Researcher: The site on this target, a 2'-5' RNA ligase superfamily protein from Halobacteria, mixes acidic side chains with aromatic rings, prolines and exposed backbone. An antibody Fv must cover it while compensating polar groups for the water they lose.

The target sequence is: MYSVNVPVPGRVRTLANGLYPDLVSFEHVREEHSCLLKRLGEADHVAQLQHRAHRALEGTPAVEARITGIEYFAEPPLGSAPVVYFAVESPGLESIHANLAETFDPVDDLEGDDYVPHVTLARGGDLETAKRLAGREIEPIRWTVSELEFWDGTEKLSVSRVTLE

The starting Fv is: VH: EVQLVESGGGLVQPGRSLRLSCTASGFDVSKYFMDWVRQAPGKGLEWVAEIRTISGEIHTEYAESVKGRFTISRDDSKSIVYLQMNSLRTEDTALYYCTRGLTNKYFPGEFYGMDVWGKGTTVTVSS VL: DIQMTQSPSSVSASVGDRVTITCRASQSVRAYFNWYQQKPGKAPKLLIYKYYKLHSGVPSRFSGSGSGTDFTLTISSLQPEDFASYFCQQTRLHPLTFGGGTKVEME

A model of the two together, with the target as the first chain:
Amino acid sequence: MYSVNVPVPGRVRTLANGLYPDLVSFEHVREEHSCLLKRLGEADHVAQLQHRAHRALEGTPAVEARITGIEYFAEPPLGSAPVVYFAVESPGLESIHANLAETFDPVDDLEGDDYVPHVTLARGGDLETAKRLAGREIEPIRWTVSELEFWDGTEKLSVSRVTLE
Amino acid sequence: EVQLVESGGGLVQPGRSLRLSCTASGFDVSKYFMDWVRQAPGKGLEWVAEIRTISGEIHTEYAESVKGRFTISRDDSKSIVYLQMNSLRTEDTALYYCTRGLTNKYFPGEFYGMDVWGKGTTVTVSS
Amino acid sequence: DIQMTQSPSSVSASVGDRVTITCRASQSVRAYFNWYQQKPGKAPKLLIYKYYKLHSGVPSRFSGSGSGTDFTLTISSLQPEDFASYFCQQTRLHPLTFGGGTKVEME
């Protein structure tokens, strides 16, 4: 399974790692953090998939993104519930997602109009704990997204990067 | 077509009761935040009450000015949201709107504003 | 409670003018912020949700911006049908609260 991901700055990773004591009761706590932008699916020929993604992203400007709070999905479409995440606010990322969805079919319930940019912190646990974390204020983090990753979800590695204009 | 139609408004004396109904069509009311919002003549908008389902449980919320006097409920089989208004006061005089909250279909804890409004039903509380 | 302070209370403008309306929340509402349009004798209509996203059918001359506590609605070139009242709203915390409104009227 391949995807286009948004790398997060060190400040976001530092903030996420600082929350670990509050997250330990969850079944799965993320140690690596990123924001998924678009799922690309599987490919027999990865280079073709990669070229399609790069062409779809040609001329795409760099965009602003912000982390503004901790939020949760009570009943996510996939996987264990709830999901605790950093809410990512970025009109620009939503536009890039929409453009990619013209080239790569959107995954039902997760993509297209349903796309919610976020940085997963943990999943699978007590709903009241998730609600308490979401009520917590955090220092906002803002950054420029100037680079995207072509990601191999099976091997857990970056295949390539795409520089935005 | 998605539609909300309010009924049950009228002229009543202070201390009396009214029951407002909001008939929904074109969607499942149990999947959305449903709210009552009122607007006094020549005034702004005031949120009154909300009913929603989260993780299979019904939750309600009330504005402080109506708490203890008003009760929001719904009948999912009839697609109706109710507002029972007891111990009415002159300051409850308003046009009462039923609203649907815009939400993500599969992330029901997120409320993105009120995308459907009825035309409202008028409640006048006067001696 | 989160107070929503909207300004100005009224604007006199002509067709073609750029109109800017602001709304300040007494504490952060994150992205849970919306704009509504209301014409006399009609119910409000959702214009913008998540402070920047246009609701279906809303013309591109409307735009929203802001962050946390300070939000702006902009009409880039006012049209005759845009003379109306505009309300901001937060949906982060109960009680849900609206701004006092801004009446945009013909000069």

Modeller: All structures and binding effects here are computed estimates, untested by experiment. Numbering is sequential along each chain. Binder residues carry VH or VL, and the rest belong to the target. Each mutant is compared with the parent, meaning the best design so far.

Researcher: VH F107, in CDR-H3, rests against the target's F73. Is the VH F107H mutant a stronger or weaker binder than the parent?

Modeller: Stronger, by prediction, so it becomes the parent. The histidine lies against Y72 and hydrogen-bonds to its backbone. VH P108 gains contact with E75, while hydrogen bonds from VH N104 to D114 and VL A31 to E89 disappear. A smaller, polar ring may fit this exposed strand more comfortably.

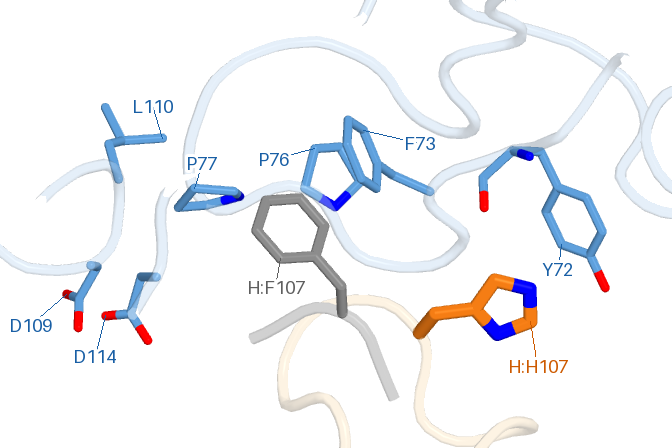
VH F107H near target Y72 and F73, with the old side chain gray, the new one orange and target residues blue. Each close-up shows one of several predicted models, with close polar atoms joined by dashes; the text goes by what most predictions agree on, which may be fewer bonds.

Researcher: VH Y106 touches F73, P77 and D109, and hydrogen-bonds with the backbone of A74, E75 and D109. What's VH Y106Q likely to do to binding?

Modeller: Likely enhance it, according to the model, and the replacement is kept. Glutamine still touches F73 and P77, adds L110, and bonds to the backbone of L110 and D114 instead. VH N104 and VH K105 also engage D114. A slimmer, flexible amide probably lets the loop settle toward that part of the target.

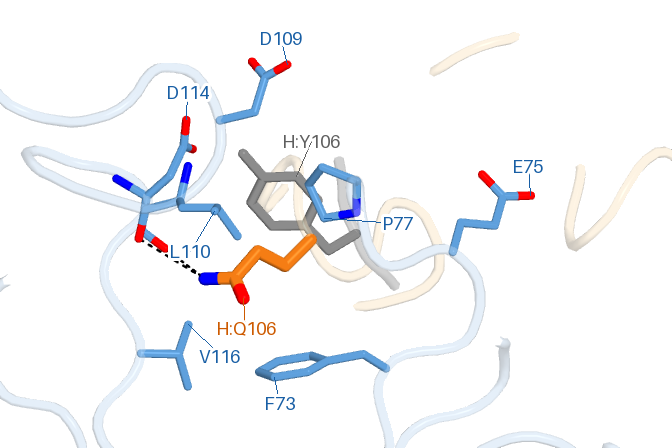
VH Y106Q among target F73, P77, D109, L110 and D114.

Researcher: VH G109 has no consistent contact with the target. Does VH G109N leave affinity intact?

Modeller: No, predicted affinity actually increases, making this the parent. The asparagine only grazes A74 and E75, and VL Y51 gains contact with E89. Those small changes don't clearly explain the improvement.

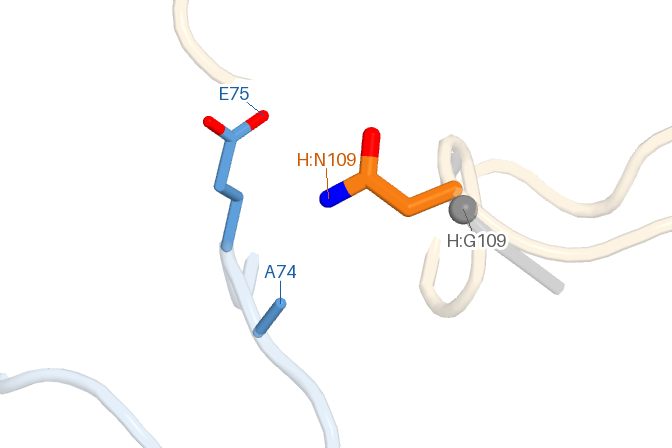
VH G109N beside target A74 and E75.

Researcher: In this parent, VH H107 touches F73, Y85 and V116, with a hydrogen bond to Y85. Would the Fv bind better or worse after VH H107A?

Modeller: Better, the prediction says, and alanine carries forward. It retains only the F73 contact, but VH N109 now meets Y72 and bonds to its backbone, while VH E110 bonds to Y85. VL Y51 and VL K53 lose some packing against E89 and E94, respectively. Removing the ring seems to give its CDR-H3 neighbours room to reach the target.

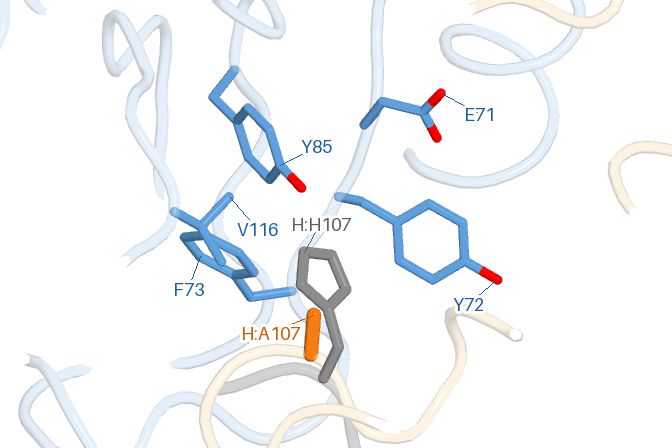
VH H107A with target Y72, F73, Y85 and V116.

Researcher: VL R30, in CDR-L1, lies against G69, forms a salt bridge with E71, and hydrogen-bonds to the backbone of I70, A134 and R136. Is VL R30N stronger or weaker than the parent?

Modeller: Far weaker in the prediction, so the parent stands. Asparagine offers just a hydrogen bond to E71, and VH N109 loses its hold on Y72. Arginine's long side chain ends in a charged group that donates hydrogen bonds in several directions. A short, neutral amide probably cannot span the same partners.

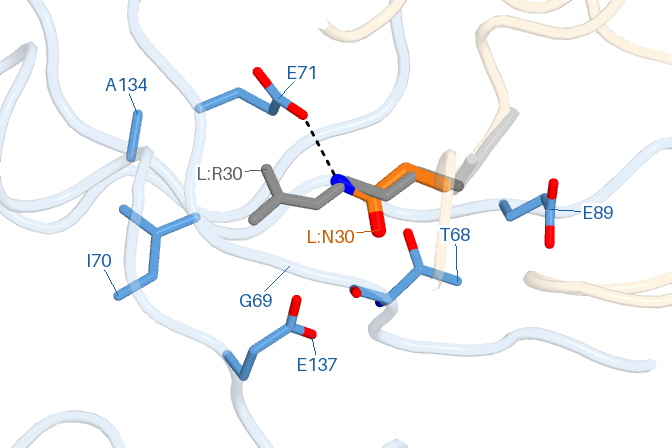
VL R30N near target G69, I70, E71 and A134.

Researcher: VL Y52, in CDR-L2, sits against P91 and E94 and hydrogen-bonds to E94. What's VL Y52F likely to do to binding?

Modeller: It is expected to enhance it, and joins the parent. Phenylalanine keeps both packing contacts, although the E94 hydrogen bond goes, as does one between VL Y51 and E89. The ring appears to be the useful part. Perhaps the hydroxyl's bond doesn't repay the cost of removing its water.

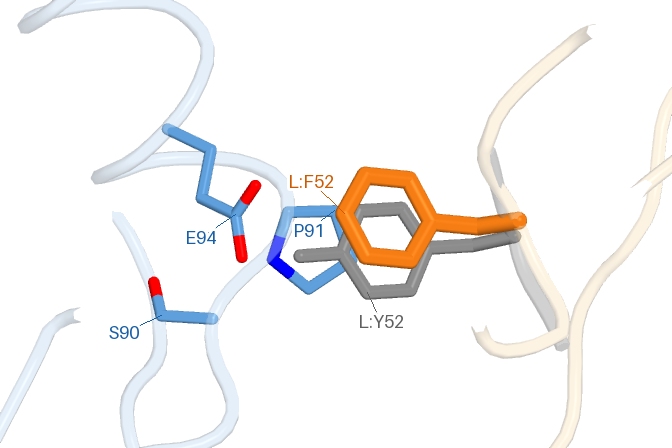
VL Y52F beside target P91 and E94.

Researcher: Its neighbour VL Y51 hydrogen-bonds to R66. Does VL Y51V leave affinity intact?

Modeller: No, computed affinity drops, so tyrosine stays. Valine misses R66 and only brushes E89. Also lost are the VL A31 contact with E89, the VL K50 salt bridge to E94 and the VL G66 backbone bond to R66. Tyrosine may help seat this whole face of VL.

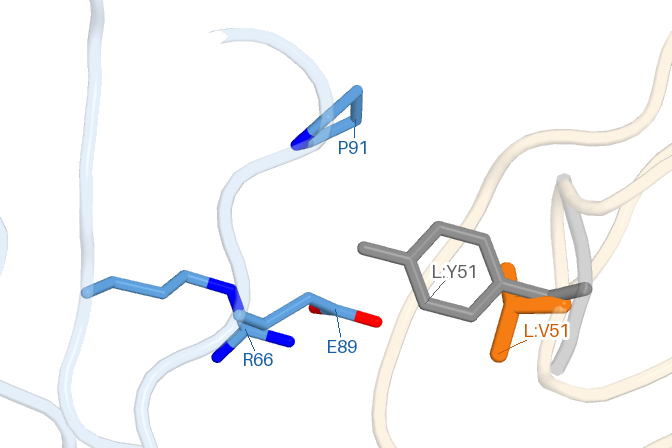
VL Y51V with target R66, E89 and P91.

Researcher: VH S55, in CDR-H2, touches E75 and bonds to it through both side chain and backbone. VH N104 touches D114 and bonds to the backbone of D113 and D114. Would binding be better or worse with VH S55V and VH N104I together?

Modeller: Neither, it is predicted to be similar, and the parent is unchanged. Both new residues keep their packing but lack the side-chain hydrogen bonds. VH Q106 gains contact with V116, while VH N109 loses packing against Y72. Those bonds may be dispensable, though opposing effects of the replacements could also cancel.

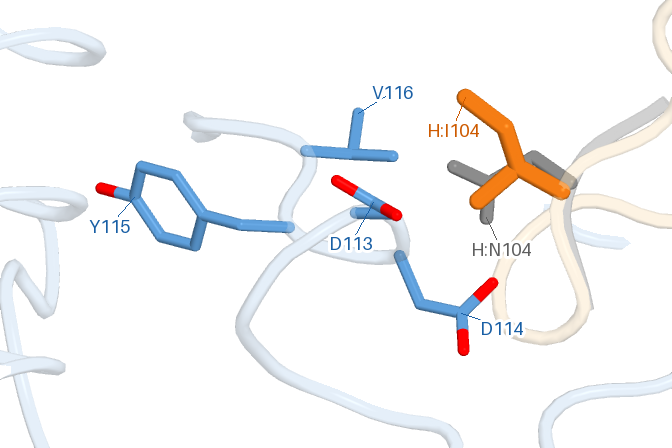
VH N104I near target D113, D114 and V116.

Researcher: VH E110 bonds to Y85 and sits close to the similarly charged E71. Suppose VH E110Q is paired with VH S55V, again replacing the serine that holds E75. Is that mutant stronger or weaker?

Modeller: Stronger, as modelled, and both replacements carry forward. Glutamine keeps the Y85 bond and adds one to the Y72 backbone. Valine touches A74 and E75, retaining its backbone bond to E75. VH P108 gains E75 contact, while VH K105 and VH Q106 lose bonds to D114 and L110, respectively. Relief of charge repulsion is plausible, but this pair alone cannot assign credit.

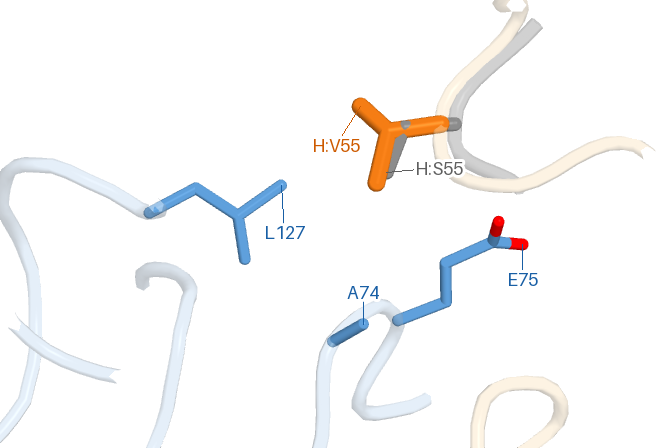
VH S55V beside target A74, E75 and L127.

Researcher: VH A107 touches F73, and VL R30 still holds E71 and the nearby backbone. What are VH A107Y and VL R30K together likely to do to binding?

Modeller: Likely diminish it greatly, by prediction, so neither is kept. Lysine bonds to the backbone of I70 and A134 and touches E71, but loses the salt bridge and the R136 bond. Tyrosine touches F73 and V116, while VH Q106 and VH N109 lose packing against F73 and Y72, respectively. A thinner bonding network and a crowded loop could both contribute.

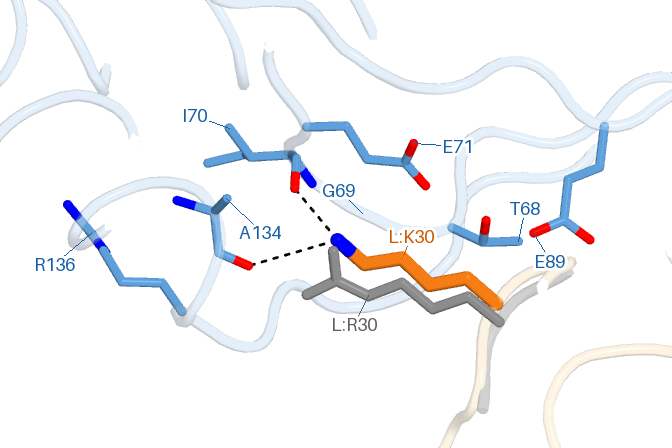
VL R30K among target I70, E71, A134 and R136.

Researcher: VH V55 lies against A74 and E75, with a backbone bond to E75. Does reverting it, VH V55S, leave affinity intact?

Modeller: Yes, predicted affinity is intact, and the parent keeps valine. Serine trades the packing for a side-chain bond to E75. Since either residue serves, the earlier paired gain probably comes from VH E110Q.

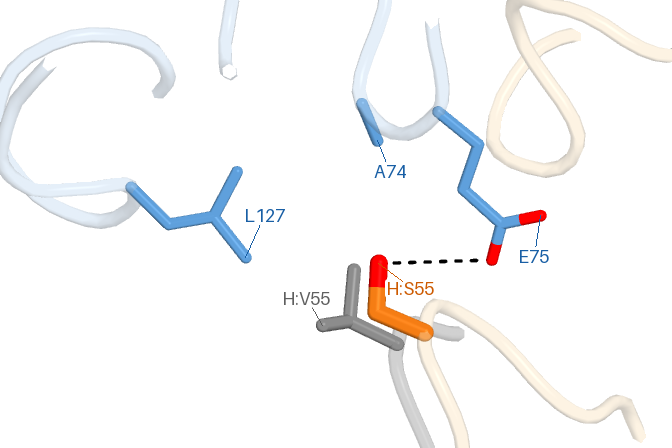
VH V55S with target A74, E75 and L127.

Researcher: Back at VL R30, which links E71 with the backbone of I70, A134 and R136, would the Fv bind better or worse after VL R30Q?

Modeller: Worse, going by the model, so arginine remains. Glutamine only skims T68, G69, E71 and E89. CDR-H3 contacts shift too: bonds to D114 and L110 return, VH Q110 bonds to E71 instead of Y72, and VH P108 leaves E75. Even this longer amide apparently cannot replace arginine's reach and charge.

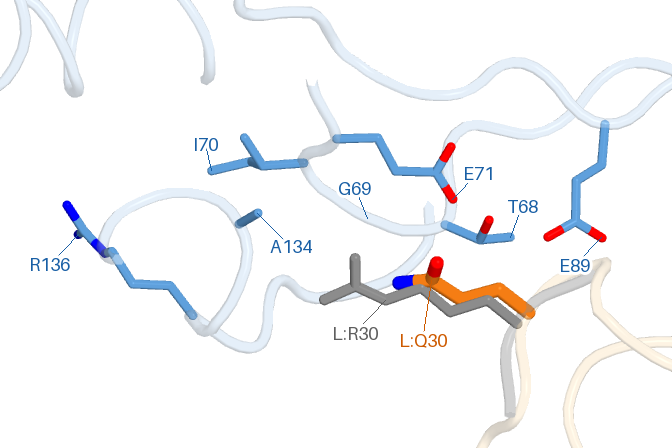
VL R30Q near target T68, G69, E71 and E89.

Researcher: VL Y51 still bonds to R66, with the acidic E89 nearby. Is VL Y51K stronger or weaker than the parent?

Modeller: Weaker, in the prediction, and it is set aside. Lysine forms a salt bridge with E89 but brings positive charge close to R66. The same VL A31, VL K50 and VL G66 contacts vanish as with valine. That shared pattern suggests losing tyrosine is the common problem, with repulsion possibly adding to it.

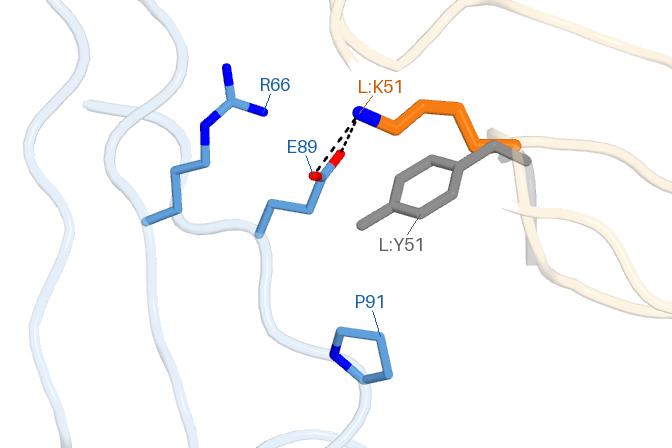
VL Y51K beside target R66 and E89.

Researcher: VH A107 rests its methyl group against F73. Would binding be better or worse after VH A107G?

Modeller: Neither, it is expected to be similar, so alanine stays. Glycine makes only faint contact with F73 and A74, and VH N104 loses its bond to D114. The methyl seems to add little, which fits the idea that leaving room matters here.

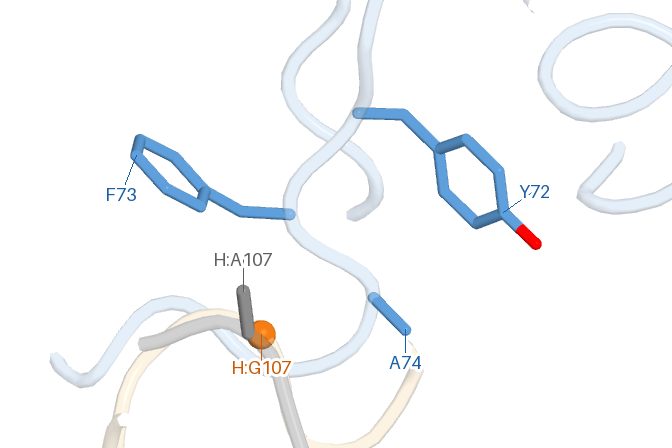
VH A107G with target Y72, F73 and A74.

Researcher: Which design comes out best overall?

Modeller: The current parent, carrying VH S55V, VH Y106Q, VH F107A, VH G109N, VH E110Q and VL Y52F. It is predicted to bind far better than the start, and its interface is modelled with confidence.

Its sequence is: VH: EVQLVESGGGLVQPGRSLRLSCTASGFDVSKYFMDWVRQAPGKGLEWVAEIRTIVGEIHTEYAESVKGRFTISRDDSKSIVYLQMNSLRTEDTALYYCTRGLTNKQAPNQFYGMDVWGKGTTVTVSS VL: DIQMTQSPSSVSASVGDRVTITCRASQSVRAYFNWYQQKPGKAPKLLIYKYFKLHSGVPSRFSGSGSGTDFTLTISSLQPEDFASYFCQQTRLHPLTFGGGTKVEME

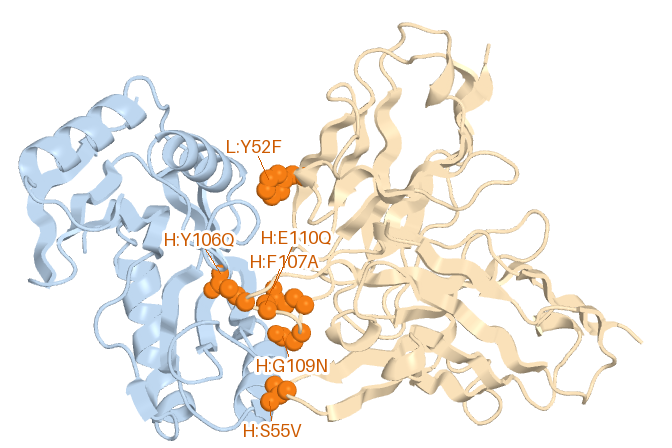
The final complex, with the target pale blue, the binder pale orange and side chains that differ from the start as orange spheres.

Researcher: What does this target want from a binder?

Modeller: The predictions favor arginine at VL 30, joining E71 to the surrounding backbone, and tyrosine at VL 51 facing R66. Phenylalanine suits VL 52 against P91. Salt bridges accompany these, from VL K50 and VL K53 to E94, VL R92 to E137 and VH K105 to D109, though no replacement tests those positions.

In CDR-H3, they favor neutral amides, with glutamine at VH 106 and VH 110 and asparagine at VH 109, around a small alanine or glycine at VH 107. VH 55 accepts serine or valine. They argue against a bulky ring at VH 107, an acid beside E71, a shorter side chain at VL 30, and giving up the VL 51 tyrosine, even for a new salt bridge.